# Fitting a helical minibinder to phosphomannomutase

How do you cover a greasy patch of protein without stranding the charges around it? This site on a Bacillota phosphomannomutase mixes aromatic rings and methionines, which favor burial, with acidic and basic side chains that need water or a polar partner. Our 68-residue minibinder has to accommodate both kinds of chemistry.

All complexes here are modeled, and all outcomes are predicted from them, not measured.

The target: MQYRDTGRNSKCTPESWNKARKELIDAIVCMGYPEEFGEMIARNLRSEKMMRRMTAYLFSAKPRTAEEIADEMLALMSDRERWIAKKESEQANARYNEFLNGRSEEESK

The starting binder: MISEEEKKAIRKIIEELYEMLEELKKIVKRLLKEASDPEERKEIRALYYIIALEIIIQIRLLERYLNN

The two are predicted to dock like this:
């Protein structure tokens, strides 16, 4: 067997990884932050999947501060979110589990 | 198990990290006043966000430690 059978890595290829990285960095720059900030966020997230989720967060939540961006980056890196996501796909108690994590309004300034 | 003395020390470190962030903002503001070259100003802003991100990460890690 001389071939490395890697045909199933099309979603996790260097090309798709670089595209996800570029899209994340472009989103950060579009929000007015330096490219280097986006590069650091991408480096901390590491994986294509986490970078795509971060990009989606940026478009939907439109965070107003670097601290909010850092907070979501750290939340995506959390092992607890990985564990929850690994539970059955239809255990999509994301709303229910977000209730366990959702204390944002409790901080009530 | 974290003692009350240990918690107090950690809270002080967090406060010092917030103070470092404020001091960083002052330094960057001064550097931007002195830099007239647009490319130099971009580099100064980039340095700010890189360092600020590291400080914020440290603060959040310590806060998580207090909550265990």
């Amino acid at each position: 067997m001389q071939y490395r059978d890697t045909g199933r890595n099309s979603k996790c290829t260097p090309e798709s990884w670089n595209k996800a990285r570029k899209e994340l960095i472009d989103a950060i720059v579009c929000m007015g932050y330096p490219e280097e900030f986006g590069e650091m966020i991408a480096r901390n997230l590491r994986s294509e999947k986490m970078m795509r989720r971060m990009t989606a967060y940026l478009f939907s939540a439109k965070p107003r501060t670097a601290e909010e961006i850092a907070d979501e980056m750290l939340a995506l890196m959390s092992d607890r979110e990985r564990w929850i996501a690994k539970k059955e796909s239809e255990q999509a108690n994301a709303r229910y589990n977000e209730f366990l994590n959702g204390r944002s309004e409790e901080e009530s300034k | 198990m974290i003692s009350e003395e240990e918690k107090k020390a950690i809270r002080k470190i967090i406060e010092e990290l917030y103070e470092m962030l404020e001091e960083l903002k002052k330094i960057v503001k001064r550097l931007l006043k002195e830099a007239s070259d647009p490319e130099e100003r971009k580099e100064i802003r980039a340095l700010y966000y890189i360092i600020a991100l590291e400080i914020i990460i440290q603060i959040r890690l310590l806060e998580r430690y207090l909550n265990n």

Each variant makes replacements in the best binder so far, called the reference, and is compared with it.

## The middle of the second helix

The starting binder presents its second helix to the target. Its Y49 rests against target Y33, P34, F37 and A66, while its L53 covers target F37 and A70. Farther along, binder I57 meets target M73 and L74, and binder R60 forms a salt bridge with target D71.

The first variant is A46->R + Y49->M + I56->V + I57->T, and the prediction is a large impairment. The model cannot place it reliably on the target. A long arginine replaces the alanine beside target P34 and E36, the tyrosine ring disappears, and both isoleucines shrink. Crowding and lost nonpolar surface could each contribute.

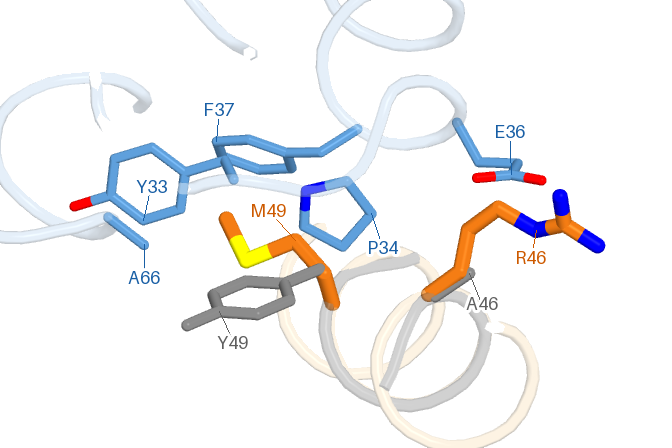
Y49->M and A46->R on the earlier pose near target Y33, P34, E36 and F37, with old side chains gray, new ones orange and target residues blue. Dashes in these pictures mark polar contacts in a single prediction; the description keeps to bonds found in a majority of the models.

The binder bearing Y49->T + I50->T + L53->Q + R60->W is predicted to engage the target far less tightly than the reference does. No dependable arrangement emerges. The side chains covering target F37 and M40 become smaller or more polar, and tryptophan cannot reproduce the salt bridge to target D71.

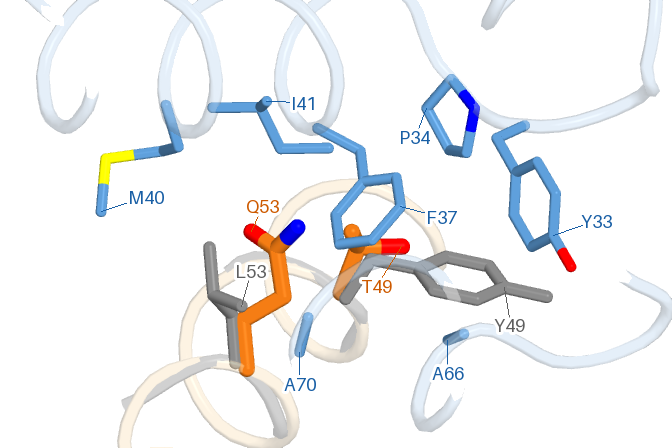
L53->Q and Y49->T on the earlier pose, beside target Y33, F37, M40 and A70.

With L53->M + E54->Y installed, the binder is expected to prove much inferior. Its position becomes uncertain. Methionine is hydrophobic but more flexible than leucine, so it may fit target F37 and A70 less well. Tyrosine, meanwhile, adds a bulky ring where binder E54 only grazes target M40.

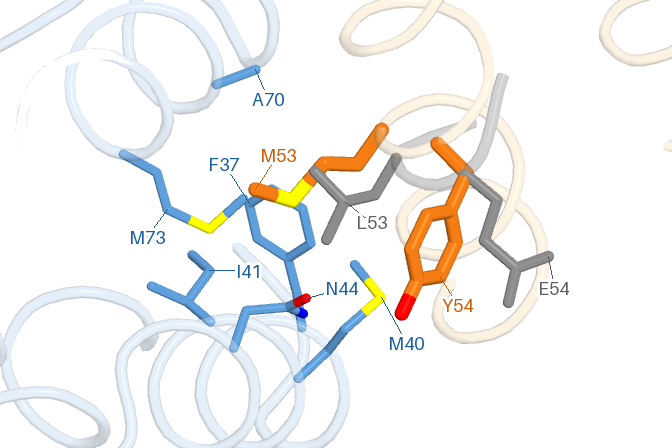
L53->M and E54->Y near target F37, M40, A70 and M73.

From what the model says, R45->K + L53->F + E54->S + R60->Y likely diminishes binding greatly. There is no trustworthy complex to inspect. Phenylalanine may be too bulky for the leucine's place against target F37, though losing the positive charge opposite target D71 is also a plausible cause.

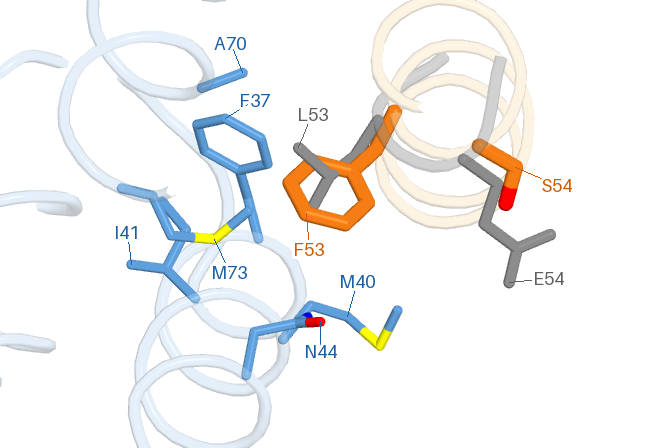
L53->F and E54->S on the earlier pose, with target F37, M40, I41 and A70.

When I50->L + L53->I + I56->S + I57->L is applied, predicted binding weakens sharply. The binder finds no convincing placement. Swapping leucine and isoleucine preserves size but moves a branch, so shape may matter here. However, serine also removes most of the side chain that lies against target E67.

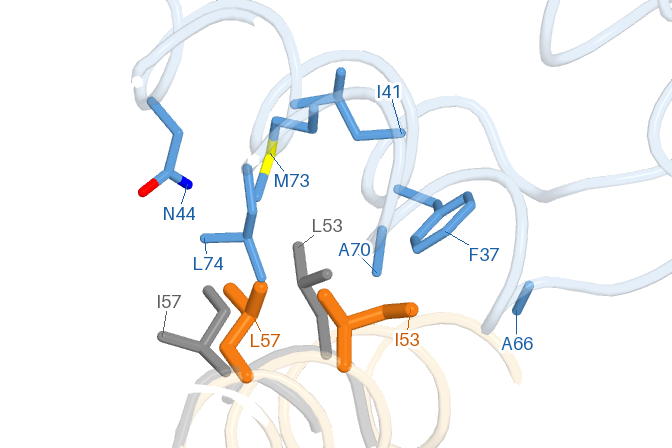
L53->I and I57->L on the earlier pose, facing target F37, A70, M73 and L74.

For L21->Y + I50->F + L53->K + R60->K, the forecast is a severe impairment. The docking is again unresolved. Lysine at binder position 53 would bury a charge against nonpolar target F37 and A70, which is usually costly. Every variant that gives up L53 has fared badly so far, although none changes it alone.

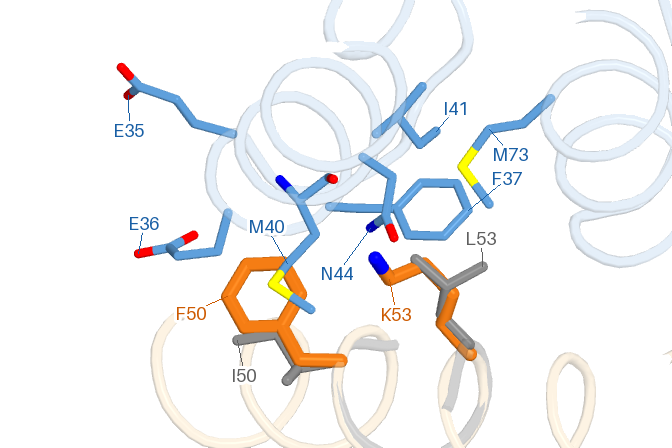
L53->K and I50->F on the earlier pose, near target E36, F37 and M40.

## The flanks of the central patch

The binder bearing I2->P + E40->S + E54->D + L61->Y is modeled to engage about as tightly as the reference. Binder positions 2 and 40 have no lasting contact before or after. As the binder shifts, its residue 54 loses a faint contact with target M40, its L53 gains contact there, and its Y61 brushes target E81. The starting design remains the reference.

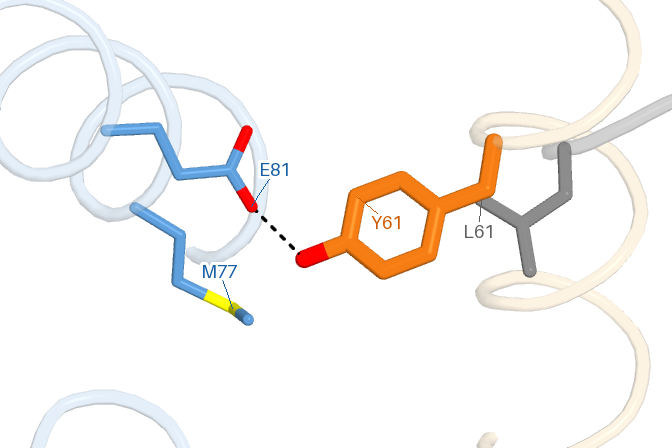
L61->Y beside target M77 and E81.

With L21->K + K25->G + I50->V + L61->F installed, the model predicts a superior binder. Binder K21, on the first helix, forms a salt bridge with target E67, which leucine only skims. The smaller V50 keeps its contacts with target E36 and M40, and a shift brings binder L53 and E54 against that methionine too. Binder G25 and F61 have no regular partners. Charge pairing and better coverage of the methionine may explain the gain, and all four replacements carry forward.

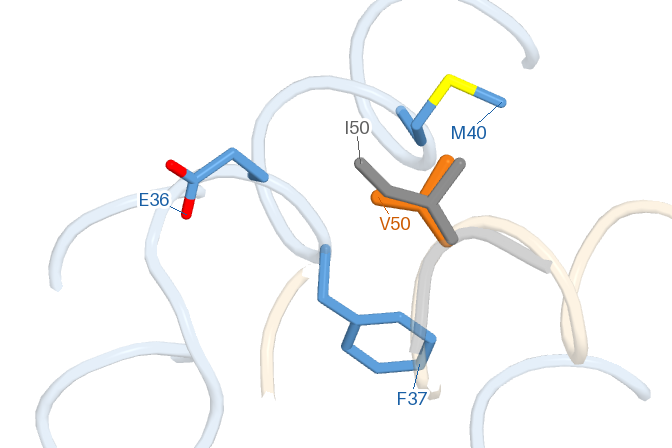
I50->V against target E36, F37 and M40.

According to the model, I27->T + N68->Q likely enhances binding. Binder position 27 lies in the first helix and 68 at the chain's end. Neither touches the target consistently before or after, so the contacts do not explain the result. This variant becomes the reference.

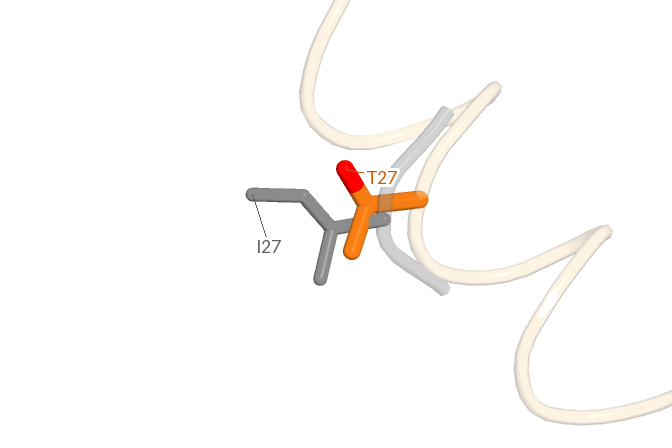
I27->T, with no target residue near enough to draw.

## The target's P34 loop and neighboring helices

When R45->L + L53->M + I57->D + R64->M is applied, binding is expected to weaken greatly. In the reference, binder R45 hydrogen-bonds to the backbone of target G32, which a leucine side chain cannot do. Aspartate also puts a charge where binder I57 meets oily target M73 and L74. Either could hurt, but the variant's placement is too uncertain to tell.

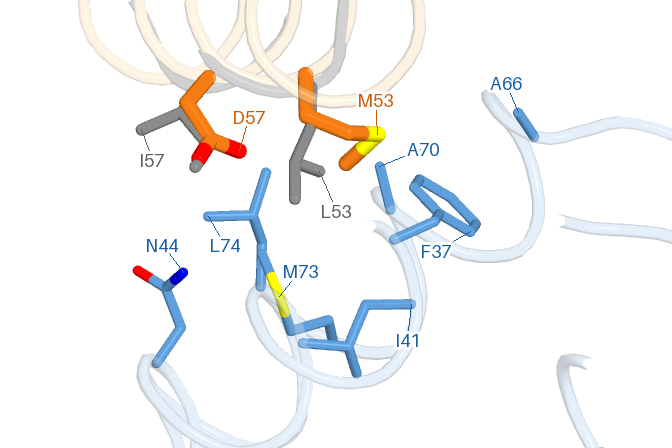
L53->M and I57->D on the earlier pose, with target F37, A70, M73 and L74.

R45->E + Y49->K on this target: a large predicted impairment. No reliable complex forms in the model. Both original side chains lean on target P34. Glutamate cannot donate arginine's hydrogen bond, and lysine lacks the flat ring that sits among target Y33, P34 and F37, so the pair probably undoes the hold on this loop.

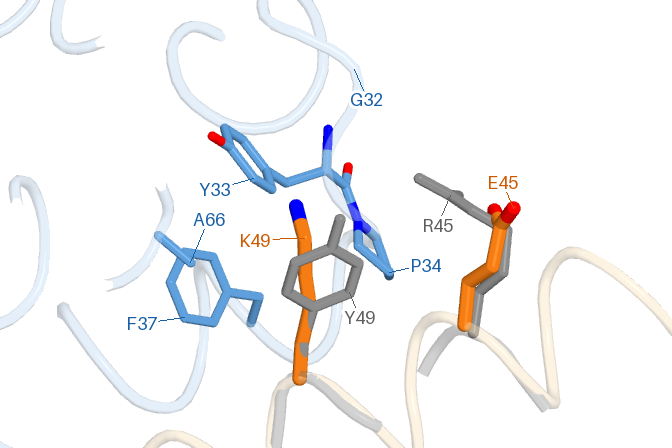
Y49->K and R45->E on the earlier pose, beside target G32, Y33, P34 and F37.

The binder bearing K21->N + Y49->S + V50->F + R60->A is computed to hold far less tightly than the reference. Its location is poorly defined. It loses the tyrosine ring and may crowd target E36 and M40 with phenylalanine. It also drops positive charges facing an acidic patch: in this reference, binder R60 pairs with target E67 and D71, while binder K21 just reaches that glutamate.

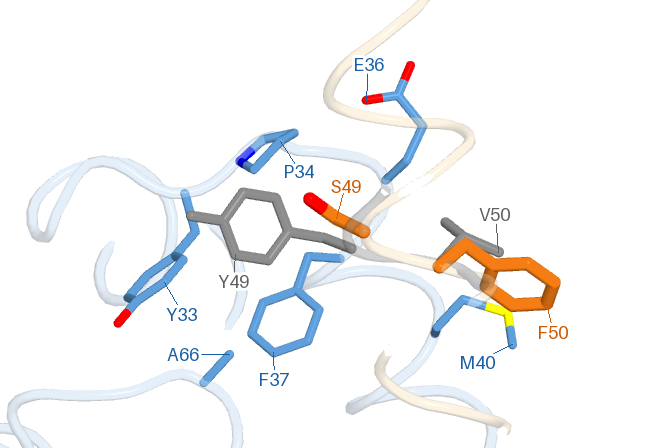
Y49->S and V50->F on the earlier pose, near target Y33, E36, F37 and M40.

With A46->N + E54->Q installed, the prediction is a much inferior binder. Yet binder N46 keeps alanine's contacts with target P34 and E36, even adding a hydrogen bond to the latter, while binder Q54 loosens the contact with target M40. These modest changes hardly explain so large a loss. An added hydrogen bond need not pay, since both partners must first shed water.

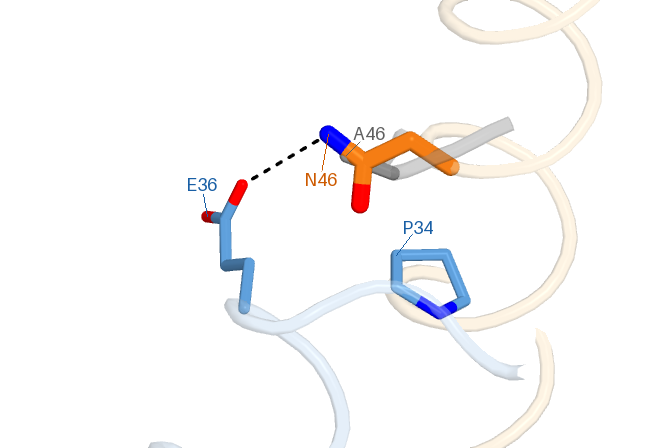
A46->N next to target P34 and E36.

## Binder position 54 and its surroundings

From what the model says, P38->G + A52->L + E54->D + N67->A likely improves binding. The binder repositions, and its residue 54 trades target M40 for target S89 and Y96, hydrogen-bonding to the tyrosine. Binder L52 lightly touches target A66, while binder G38 and A67 stay out of the interface. E54->D made no such bond in the earlier variant that contained it, so its value seems to depend on context. All four replacements enter the reference.

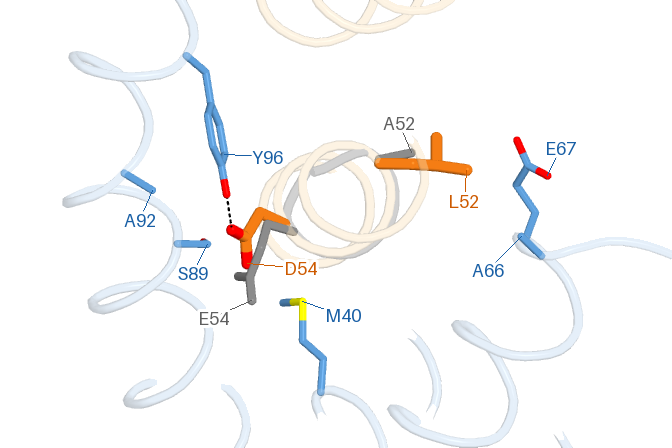
E54->D and A52->L, with the old binder laid onto the new pose near target M40, A66, S89 and Y96.

When D54->E + F61->L is applied, modeled binding weakens. In the current reference, binder F61 lies against target R82, W83 and K86, where its ring can meet another aromatic group and the carbon stretches of long basic side chains. Leucine keeps none of this. The binder shifts, and its longer E54 leaves target S89 and Y96 for a glancing contact with target M40. Either reversal could be responsible.

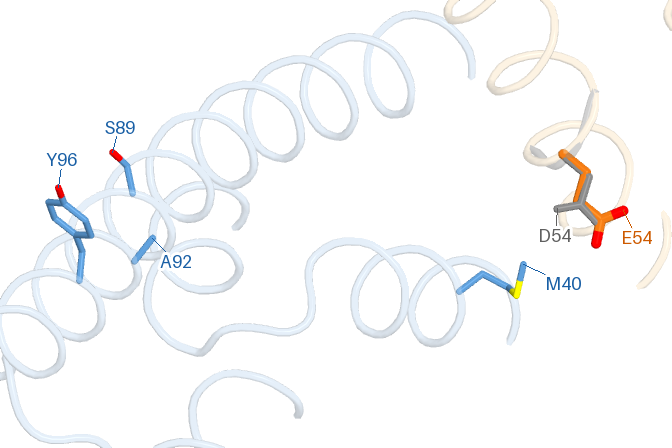
D54->E with target M40, S89, A92 and Y96.

For F61->Q + R64->S, the computed verdict is a probable impairment. Serine removes a potential repulsion between binder R64 and target R82, but the binder moves and neither new side chain finds a steady partner. Losing the ring against target W83 and its neighbors plausibly outweighs any electrostatic relief.

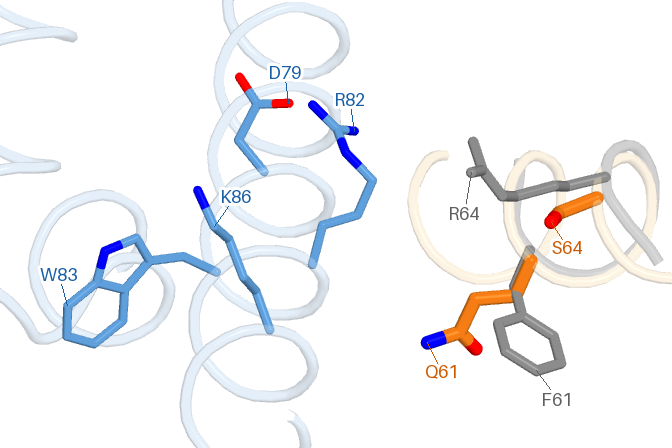
F61->Q and R64->S near target D79, R82, W83 and K86.

The binder bearing L24->P + A46->Q + L47->I + I57->S is predicted to engage far less tightly than the reference. The model settles on no credible docking. Proline may disrupt the first helix near target L100, and serine removes nonpolar bulk from target M73 and A85. The other replacements alter side chains resting on target E36 and F99, so the cause cannot be isolated.

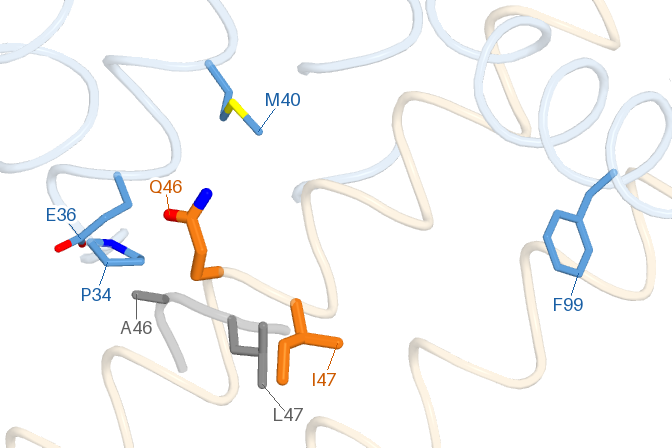
A46->Q and L47->I beside target P34, E36, M40 and F99.

With M20->E + Q58->K installed, the binder is expected to prove far inferior. In the reference, binder Q58 hydrogen-bonds to target N93 and to the backbone and side chain of target S89, while binder M20 skims target N93, N97 and L100. These contacts vanish as the variant shifts. Glutamine both donates and accepts hydrogen bonds, whereas lysine only donates, which may explain the loss. The new charge at position 20 could also contribute.

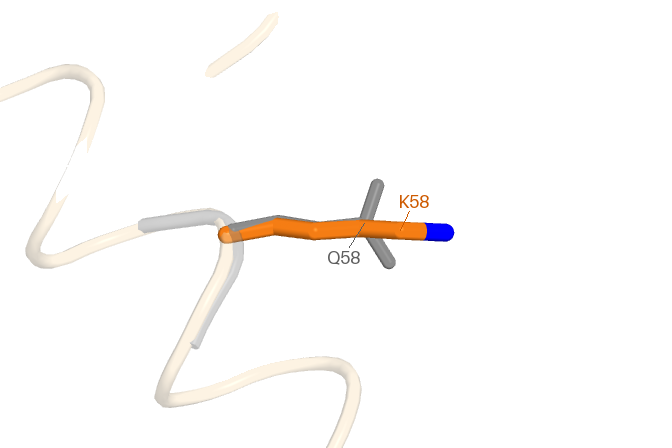
Q58->K, with the old binder laid onto the new pose and no target residue close enough to draw.

## The whole interface

The best design is the variant that introduces P38->G + A52->L + E54->D + N67->A, on top of L21->K + K25->G + I50->V + L61->F and I27->T + N68->Q. It is predicted to bind far better than the start, and its modeled interface is confident.

Its sequence: MISEEEKKAIRKIIEELYEMKEELGKTVKRLLKEASDGEERKEIRALYYVILLDIIIQIRFLERYLAQ

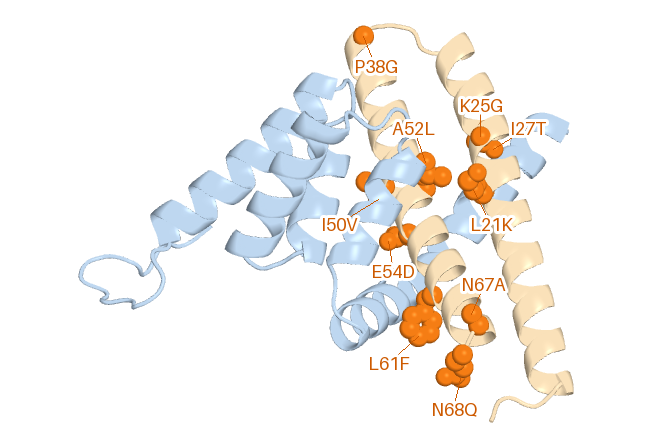
The final complex, with the target pale blue, the binder pale orange and side chains that differ from the start as orange spheres.

The predictions favor a nonpolar stripe along the binder's second helix: aromatic Y49 at the target's P34 loop, compact V50, and aliphatic L53, I56 and I57 across target F37, M40, A70 and M73. Around it, they favor small A46, a hydrogen-bond donor at binder position 45, and positive charges at 21 and 60 opposite target E67 and D71.

Toward the target's C-terminus, they favor short, polar binder D54 at target Y96, the amide of binder Q58 at target S89 and N93, and the ring of binder F61 at target W83. Because replacements come in groups, these preferences are inferences. The changes to avoid are charged or polar groups in the stripe's core, extra bulk at binder positions 46, 50 and 53, and removal of the rings and polar partners that hold its edges.